User: The target is an antitoxin SocA-like Panacea domain-containing protein from Campylobacterales, possibly just one domain of it, and the binder is a helical minibinder of 88 residues.

Target: MKASDVAKYILKNSSKRLSNLELQKTLYFAEVDFIKEHKKSLIDDNFEAWQFGPVVRDVYMEYRDYGANSIDVPDNQEKLDLSDAEKETIAKTIKQCNNKSYWDLVGETHREGGAWDKTYQKGQKKIIDKELIRKEAK

Starting binder: SADEEYEKLLAEIDSLESEKEPNEEEIERLFSKMLDIAIENDDQQAAVIIGNIAMSEGLFAEFYKKFPPSLKKNPEMQKVIEKAARQQ

Structure prediction before any mutation:
Amino acid sequence: MKASDVAKYILKNSSKRLSNLELQKTLYFAEVDFIKEHKKSLIDDNFEAWQFGPVVRDVYMEYRDYGANSIDVPDNQEKLDLSDAEKETIAKTIKQCNNKSYWDLVGETHREGGAWDKTYQKGQKKIIDKELIRKEAK
Amino acid sequence: SADEEYEKLLAEIDSLESEKEPNEEEIERLFSKMLDIAIENDDQQAAVIIGNIAMSEGLFAEFYKKFPPSLKKNPEMQKVIEKAARQQ
Repeated sequence: MKASDVAKYILKNSSKRLSNLELQKTLYFAEVDFIKEHKKSLIDDNFEAWQFGPVVRDVYMEYRDYGANSIDVPDNQEKLDLSDAEKETIAKTIKQCNNKSYWDLVGETHREGGAWDKTYQKGQKKIIDKELIRKEAK
Repeated sequence: SADEEYEKLLAEIDSLESEKEPNEEEIERLFSKMLDIAIENDDQQAAVIIGNIAMSEGLFAEFYKKFPPSLKKNPEMQKVIEKAARQQ
């Protein structure tokens, strides 16, 4: 799926309003959780290793005008075509992320030996190799 | 609240980081401000995470100067201090 469509689904189905920062963490953990449960990628777009965790650049730019503010819930007129497996994983990920502090989520993305940790270099915003994400999801 | 201040600073840093030529001096200044907030509120968990990131940014020695004794005694921060020493 396109990351922007997954992001819209997350925003529509989150029990709380999310900032762009919280959305990026939820996107990443949805990818990790889906790979863990289904052994295939959920999100087609690449994650980049930014200072405070993995980011999908195009999704970040789409919502950058919100700054730190909560993103408005997308119009329900757009139909998102997700499988039952995709919906189930994303709903579980949303609940897990919404029960943690932002700092807990950052710490989890920064864990030693994880995909972000193996990729991050100051100022580089390198693309995280999808194989590293698959290894983290084991 | 401290959480609202962190989110504002993080959003500002991410905005600067999204630019083609990020202002590294401003990013470092905002990052240092997050440590100040964590110390002021005795937020040990946030301070440990900030310390880890500071190490990745080459800023740990500068940030360490600001650590109160309680933070230096924190077992998770001790792991960060040891890791920073090994990278020398």

What is the site like?

Advisor: It is rich in aromatic residues: the target's Trp50, Phe52, Tyr60, Tyr102, Trp103 and Tyr120, accompanied by charged ones such as Glu22, Asp104, Lys122 and Lys125. The binder meets them mainly through its first three helices. All structures and binding effects here are computed predictions, not experimental measurements. Each variant edits the working design, meaning the best binder so far, and is compared with it.

User: What does I49R do in helix 3?

Advisor: It is predicted to be deleterious, so the starting design stays. Binder Ile49 rests against the target's Trp103, and with arginine the binder cannot be placed reliably. A charged group may be a poor substitute for a hydrocarbon beside that ring.

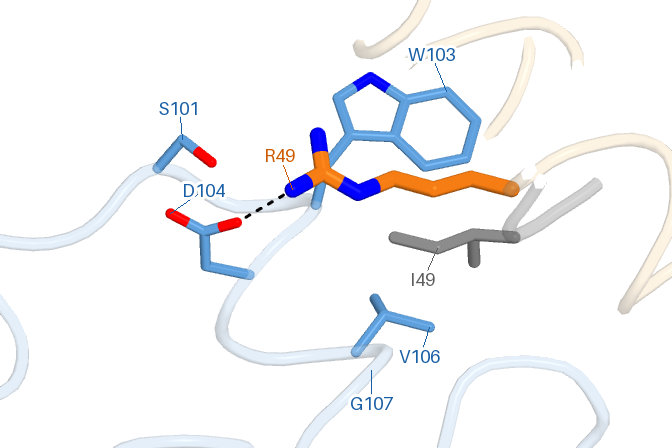
I49R, with the old side chain in gray, the new one in orange and target residues, including Trp103 and Asp104, in blue. Here and below, any dashes link polar atoms that lie close in one sampled model; a bond that most other predictions lack is treated as absent in the text.

User: And E28D in helix 2?

Advisor: The calculation favors it, and it enters the working design. Both acids form a salt bridge with the target's Lys122, while binder Ile53 gains contact with target His110. The shorter side chain may let the binder settle differently, though the contacts leave the cause uncertain.

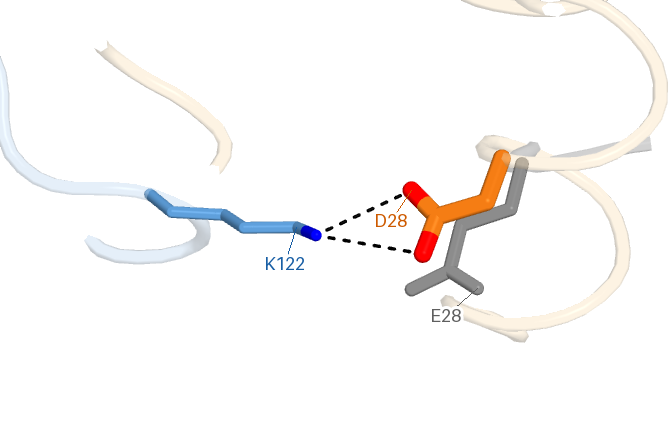
E28D beside the target's Lys122.

User: What about K83R in helix 6?

Advisor: It is predicted to be neutral and is not kept. Lysine only grazes the target's Glu112, whereas arginine forms a salt bridge with it. Binder Glu17 loses its backbone hydrogen bond to target Lys125, which may offset the gain.

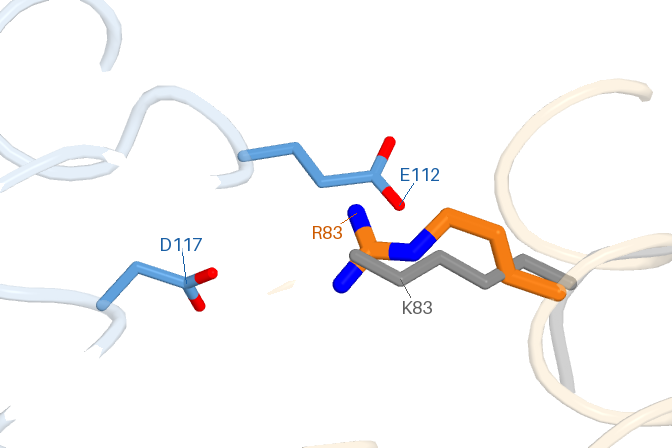
K83R with target Glu112 and Asp117.

User: How do L10V, I13N, P22D and M34W fare together?

Advisor: They are strongly disfavored by the calculation and are dropped. Binder Leu10, Ile13 and Met34 all touch the target's Phe52, while Pro22, in a binder loop, hardly reaches the target. The variant has no dependable modelled arrangement. Changing size and polarity around Phe52 plausibly spoils the fit, but no single edit can be blamed.

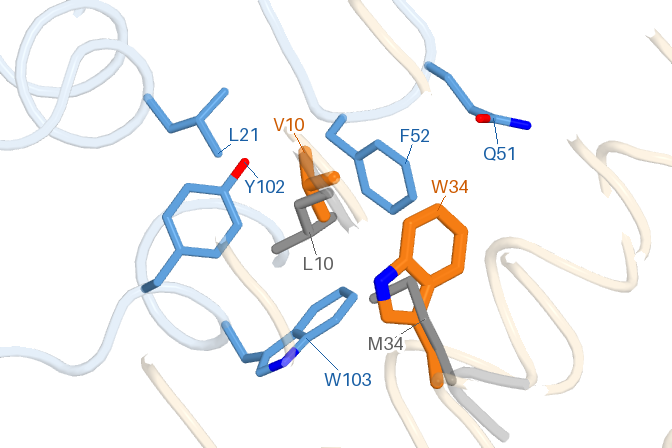
L10V and M34W with target Leu21, Phe52, Tyr102 and Trp103.

User: And A11K, F31L, I49Y and K83R?

Advisor: This set is predicted to destabilize the complex greatly, so none is kept. In the working design, Ala11, Phe31 and Ile49 lie against the target's Ala68, Phe52 and Trp103, respectively. After the edits, the binder's placement is uncertain. Since K83R alone is neutral, suspicion falls on the other three.

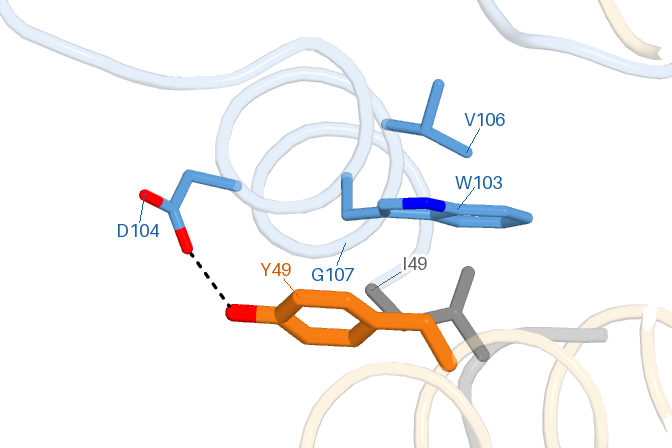
I49Y near target Trp103, Asp104 and Val106.

User: What happens with D14M in helix 1?

Advisor: It is predicted to be highly beneficial and is carried forward. Aspartate sits against the target's Trp50 and Tyr60. Methionine keeps those contacts and reaches target Leu21, while binder Ile49 picks up target Val106. Burying a carboxylate costs it favorable interactions with water, so a flexible nonpolar chain probably suits this patch much better.

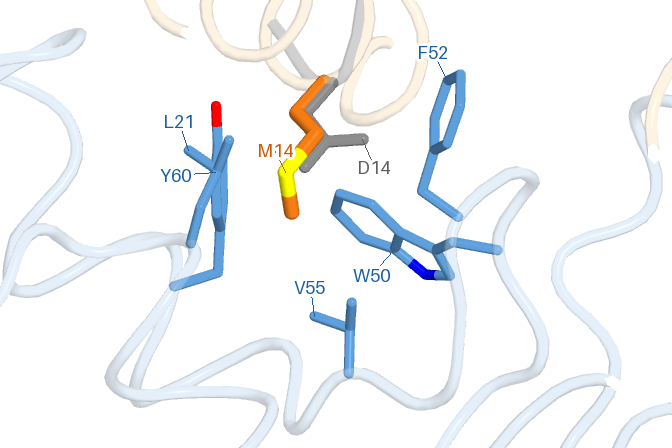
D14M among target Leu21, Trp50 and Tyr60.

User: What does I53Q do in helix 3?

Advisor: The calculation is indifferent, and isoleucine stays. It contacts the target's Gln51 and Phe52. Glutamine gives up Phe52, but hydrogen-bonds to the Gln51 backbone and touches target Trp116, apparently an even trade.

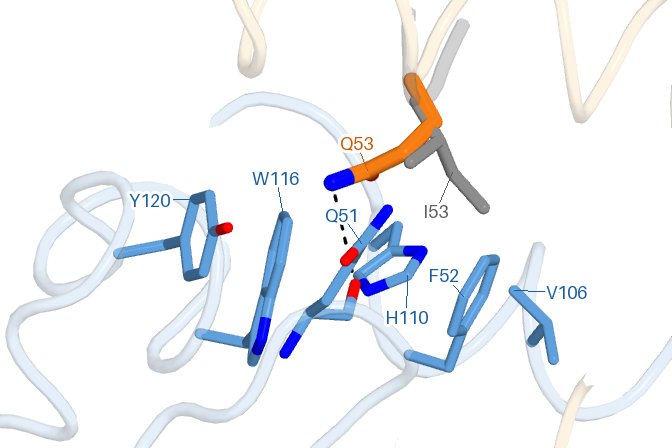
I53Q with target Gln51, Phe52 and Trp116.

User: How about A11S, S18I, I50W and S56M?

Advisor: The calculation strongly disfavors them, leaving the working design unchanged. At binder position 18, isoleucine reaches target Met61 but loses serine's contact with target Tyr60 and the backbone hydrogen bond to target Arg57. Binder Ser11 adds a hydrogen bond to the target's Ala68 backbone, binder Trp50 reaches target Phe52, and binder Met56 swaps target Tyr120 for Trp116. Elsewhere, contacts with the target's Arg64, Gln51 and Trp103 are lost, suggesting that added bulk shifts the binder.

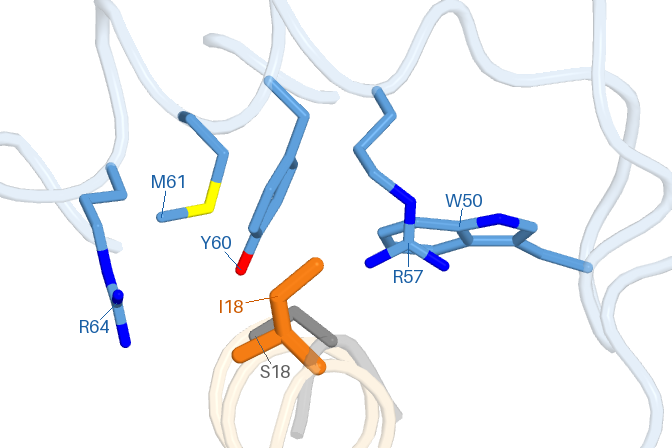
S18I near target Trp50, Arg57, Tyr60 and Met61.

User: What comes of E17L with D28E?

Advisor: The pair is predicted to be highly deleterious and is set aside. Binder Glu17, in helix 1, lies along the target's Trp50, Gln51 and Lys125 and hydrogen-bonds to the Gln51 backbone. Leucine cannot make that bond, and retains just the Trp50 contact and a backbone bond to Lys125. D28E keeps its salt bridge but reverses a favored edit, so both may contribute.

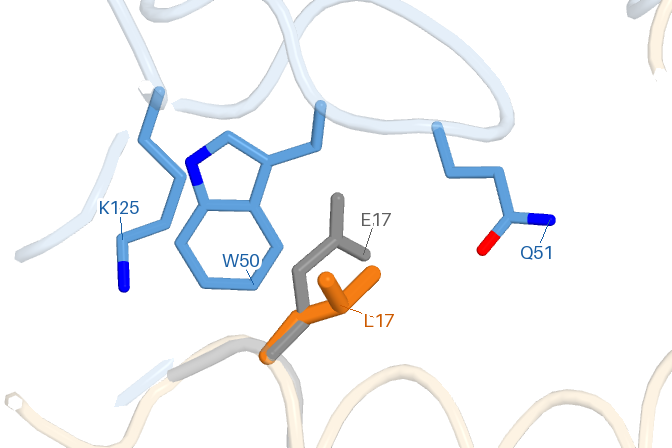
E17L with target Trp50, Gln51 and Lys125.

User: And E17Q with I50F?

Advisor: They are predicted to destabilize the complex, and neither is adopted. Despite its similar shape, glutamine also loses the bond to the target's Gln51 backbone, hinting that the carboxylate matters. Phenylalanine preserves the contact with target Trp103, but binder Ala46 loses its own, so the cost may be shared.

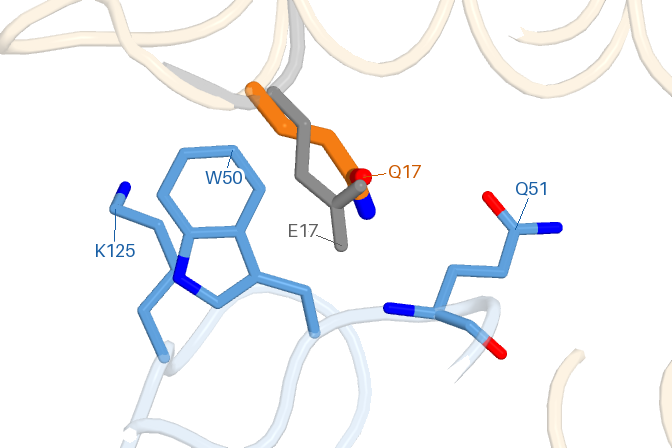
E17Q beside target Trp50, Gln51 and Lys125.

User: What about E17D with E24K?

Advisor: This variant is heavily disfavored by the calculation and is discarded. Aspartate forms a salt bridge with the target's Lys125 but seems too short to reach its Trp50 and Gln51. Binder Lys24 lacks even glutamate's faint contact with target Lys122 and Gly123. The binder's Ser15 and Ser18 also lose hydrogen bonds, to target Arg64 and Arg57.

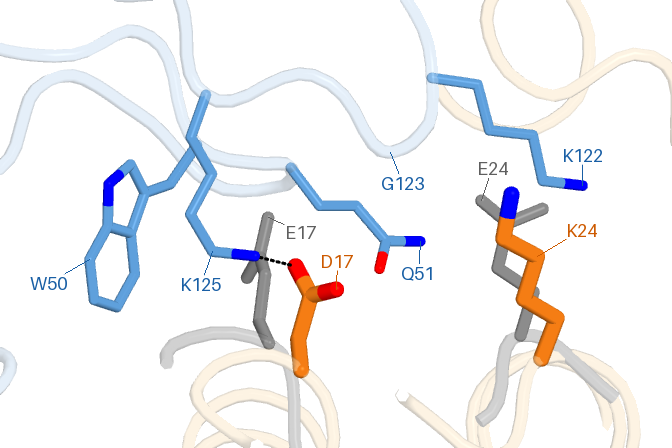
E17D and E24K with target Trp50, Gln51, Lys122 and Lys125.

User: How do L10M and E24F do?

Advisor: They are predicted to stabilize the complex, and both join the working design. Methionine touches the same target residues as leucine: Leu21, Phe52 and Tyr102. Phenylalanine, in helix 2, settles against target Lys122 and Gly123, which glutamate only skims. That added surface may outweigh a lost backbone bond from binder Ser18 to target Arg57, although neither edit is tested alone.

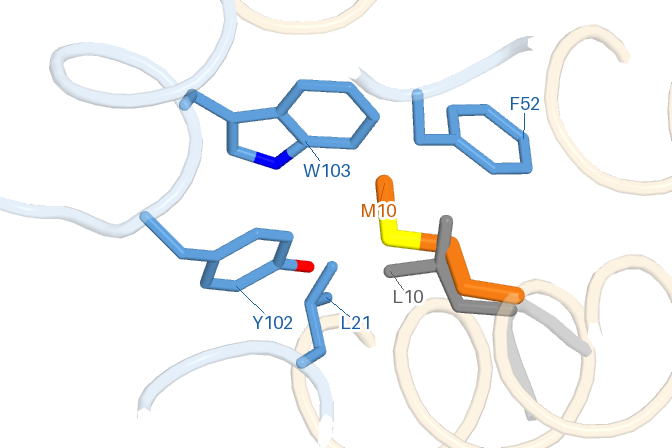
L10M among target Leu21, Phe52 and Tyr102.

User: What does S56H do in helix 3?

Advisor: Its predicted effect is neutral, so serine remains. Histidine keeps the contact with the target's Tyr120, adds its Trp116 and hydrogen-bonds to its Asp117. Other contacts come and go, including the loss of binder Glu57's backbone bond to target Lys122. A richer set of contacts need not improve predicted binding.

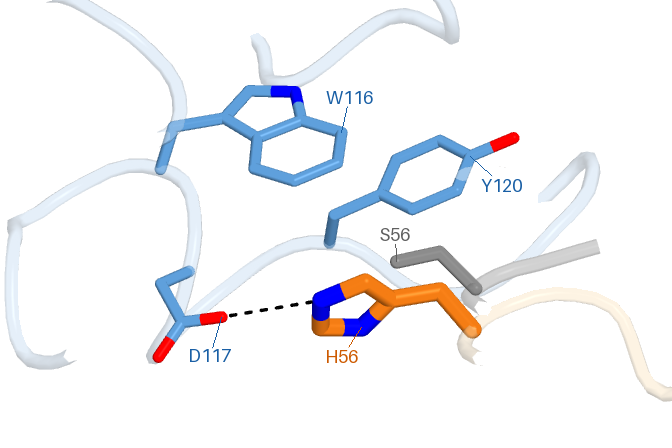
S56H with target Trp116, Asp117 and Tyr120.

User: And E7M, S18A, S56H and E57D together?

Advisor: The combination is favored by the calculation and becomes the working design. Binder Glu7, in helix 1, sits near the target's Glu22, like charge against like. Methionine removes that pairing and nestles against target Leu21, Glu22 and Tyr102. Binder Ala18 still touches target Trp50 and Tyr60, binder His56 again bonds to target Asp117, and binder Asp57 hydrogen-bonds to target Gln51 as well as Tyr120. Relief of repulsion is a plausible explanation, but it is not isolated.

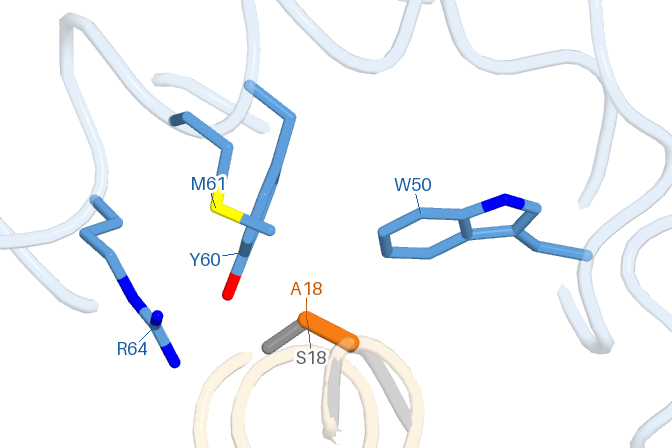
S18A near target Trp50 and Tyr60.

User: What about K83H?

Advisor: It is predicted to be neutral, and lysine is retained. Binder Lys83 now has a salt bridge with the target's Glu112, and histidine substitutes a hydrogen bond. Together with the arginine result, this suggests a tolerant position.

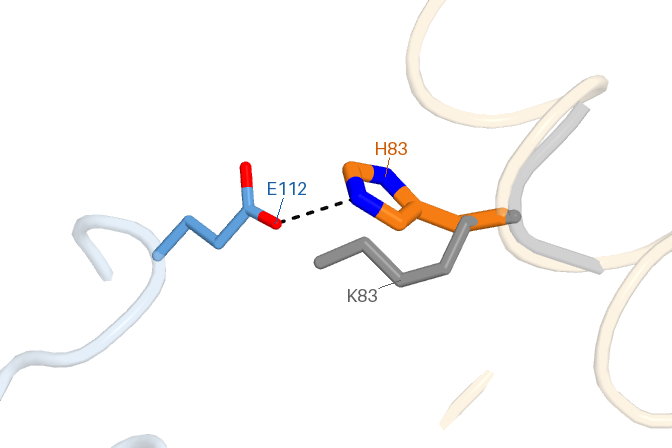
K83H beside the target's Glu112.

User: How do F24Y, F31I, M34Y and Q45F fare?

Advisor: A large destabilization is predicted, so the working design stands. Phenylalanine at binder position 45, in helix 3, loses glutamine's hydrogen bond to the target's Asp104 and leaves a nonpolar ring against that acid. The other edited positions keep their partners, and binder Lys83 switches its salt bridge from target Glu112 to Asp117. These changes do not clearly explain so large an effect.

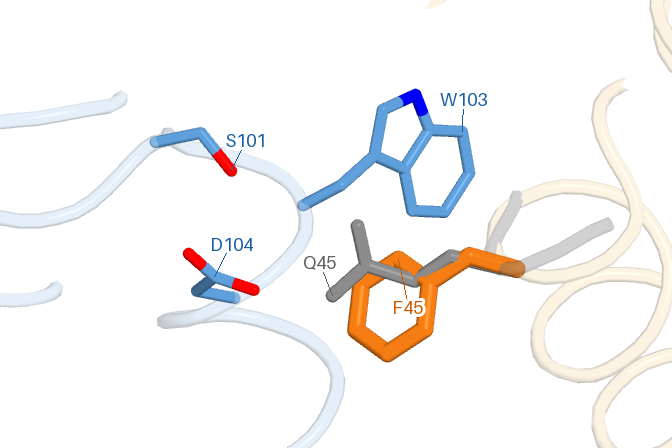
Q45F with target Ser101, Trp103 and Asp104.

User: And Q45H alone?

Advisor: The calculation neither favors nor disfavors it, and glutamine stays. Histidine likewise leans on the target's Trp103 and hydrogen-bonds to its Asp104, so it appears to do the same job.

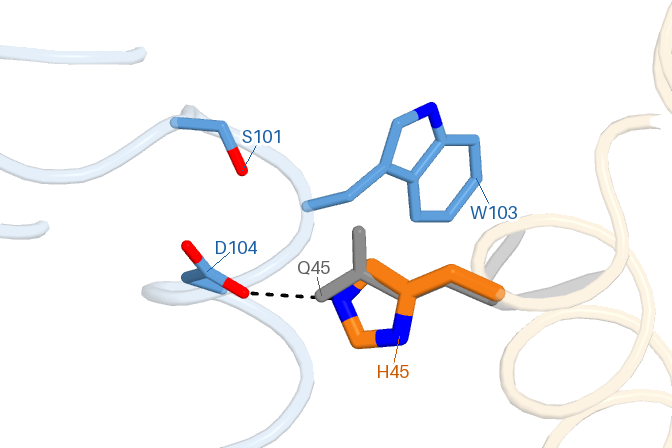
Q45H near target Ser101, Trp103 and Asp104.

User: What happens with Y6R, P22V, D28E and I49K?

Advisor: They are predicted to be deleterious and are not carried forward. The edited positions keep their partners, and binder Lys49 even adds a salt bridge to the target's Asp104, though binder Gln45 loses contact with target Trp103. The cost may come from placing charged Arg6 and Lys49 of the binder against that ring, or from undoing E28D.

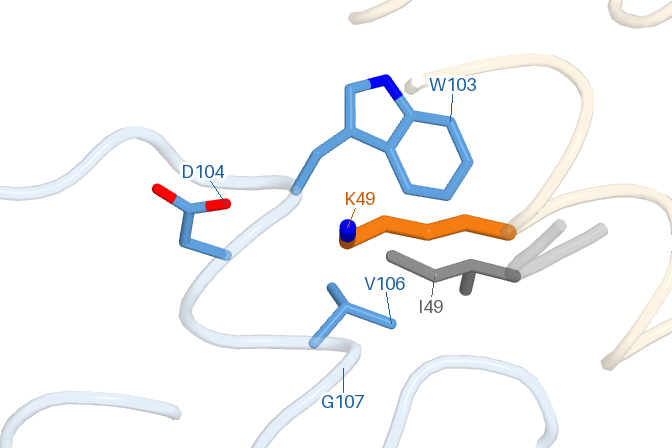
I49K with target Trp103, Asp104 and Gly107.

User: What about I13P with E17F?

Advisor: The calculation strongly disfavors the pair, and neither is kept. Proline loses most of isoleucine's contact with the target's Phe52 and may distort binder helix 1. Phenylalanine covers target Trp50, Gln51 and Lys125 but cannot reproduce glutamate's hydrogen bond to the Gln51 backbone.

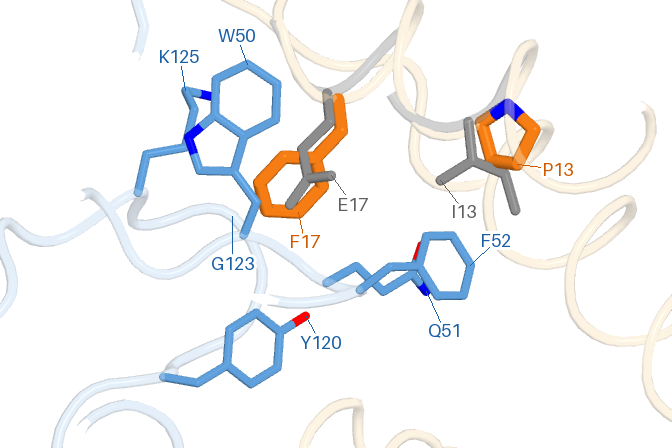
E17F and I13P with target Trp50, Gln51, Phe52 and Lys125.

User: Which design is best overall?

Advisor: The one carrying E7M, L10M, D14M, S18A, E24F, E28D, S56H and E57D. The calculation strongly favors it over the start, and its interface is modelled with confidence.

Its sequence: SADEEYMKLMAEIMSLEAEKEPNFEEIDRLFSKMLDIAIENDDQQAAVIIGNIAMHDGLFAEFYKKFPPSLKKNPEMQKVIEKAARQQ

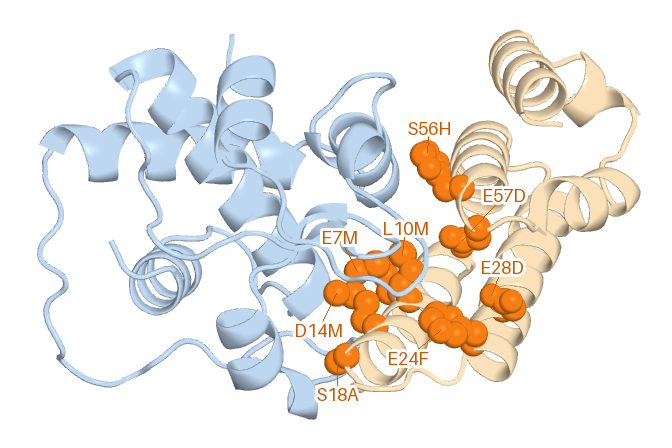
The whole final complex, with the target in pale blue, the binder in pale orange and side chains that differ from the start as orange spheres.

User: So what does this target want from a binder?

Advisor: The predictions favor nonpolar cover for its aromatic surface. The binder's Met10, Ile13, Phe31 and Met34 gather around target Phe52, and its Tyr6, Ala46, Ile49 and Ile50 around target Trp103. The clearest single preference is methionine over aspartate at binder position 14, facing target Leu21, Trp50 and Tyr60. Nonpolar residues in place of acids at binder positions 7 and 24 are also favored, though only tested in combinations.

Among polar contacts, the predictions favor binder Asp28 over glutamate opposite target Lys122. They also point to keeping binder Glu17, which bonds to the target's Gln51 backbone: every variant replacing it is disfavored, although each carries another edit. Binder position 45 accepts glutamine or histidine as a partner for target Asp104, while new polar contacts at binder positions 53, 56 and 83 bring no predicted gain alone.

The calculations argue against arginine at binder position 49 and, less directly, against other charges beside target Trp103, bulkier residues at binder positions 18, 34 and 50, and proline or asparagine at binder position 13.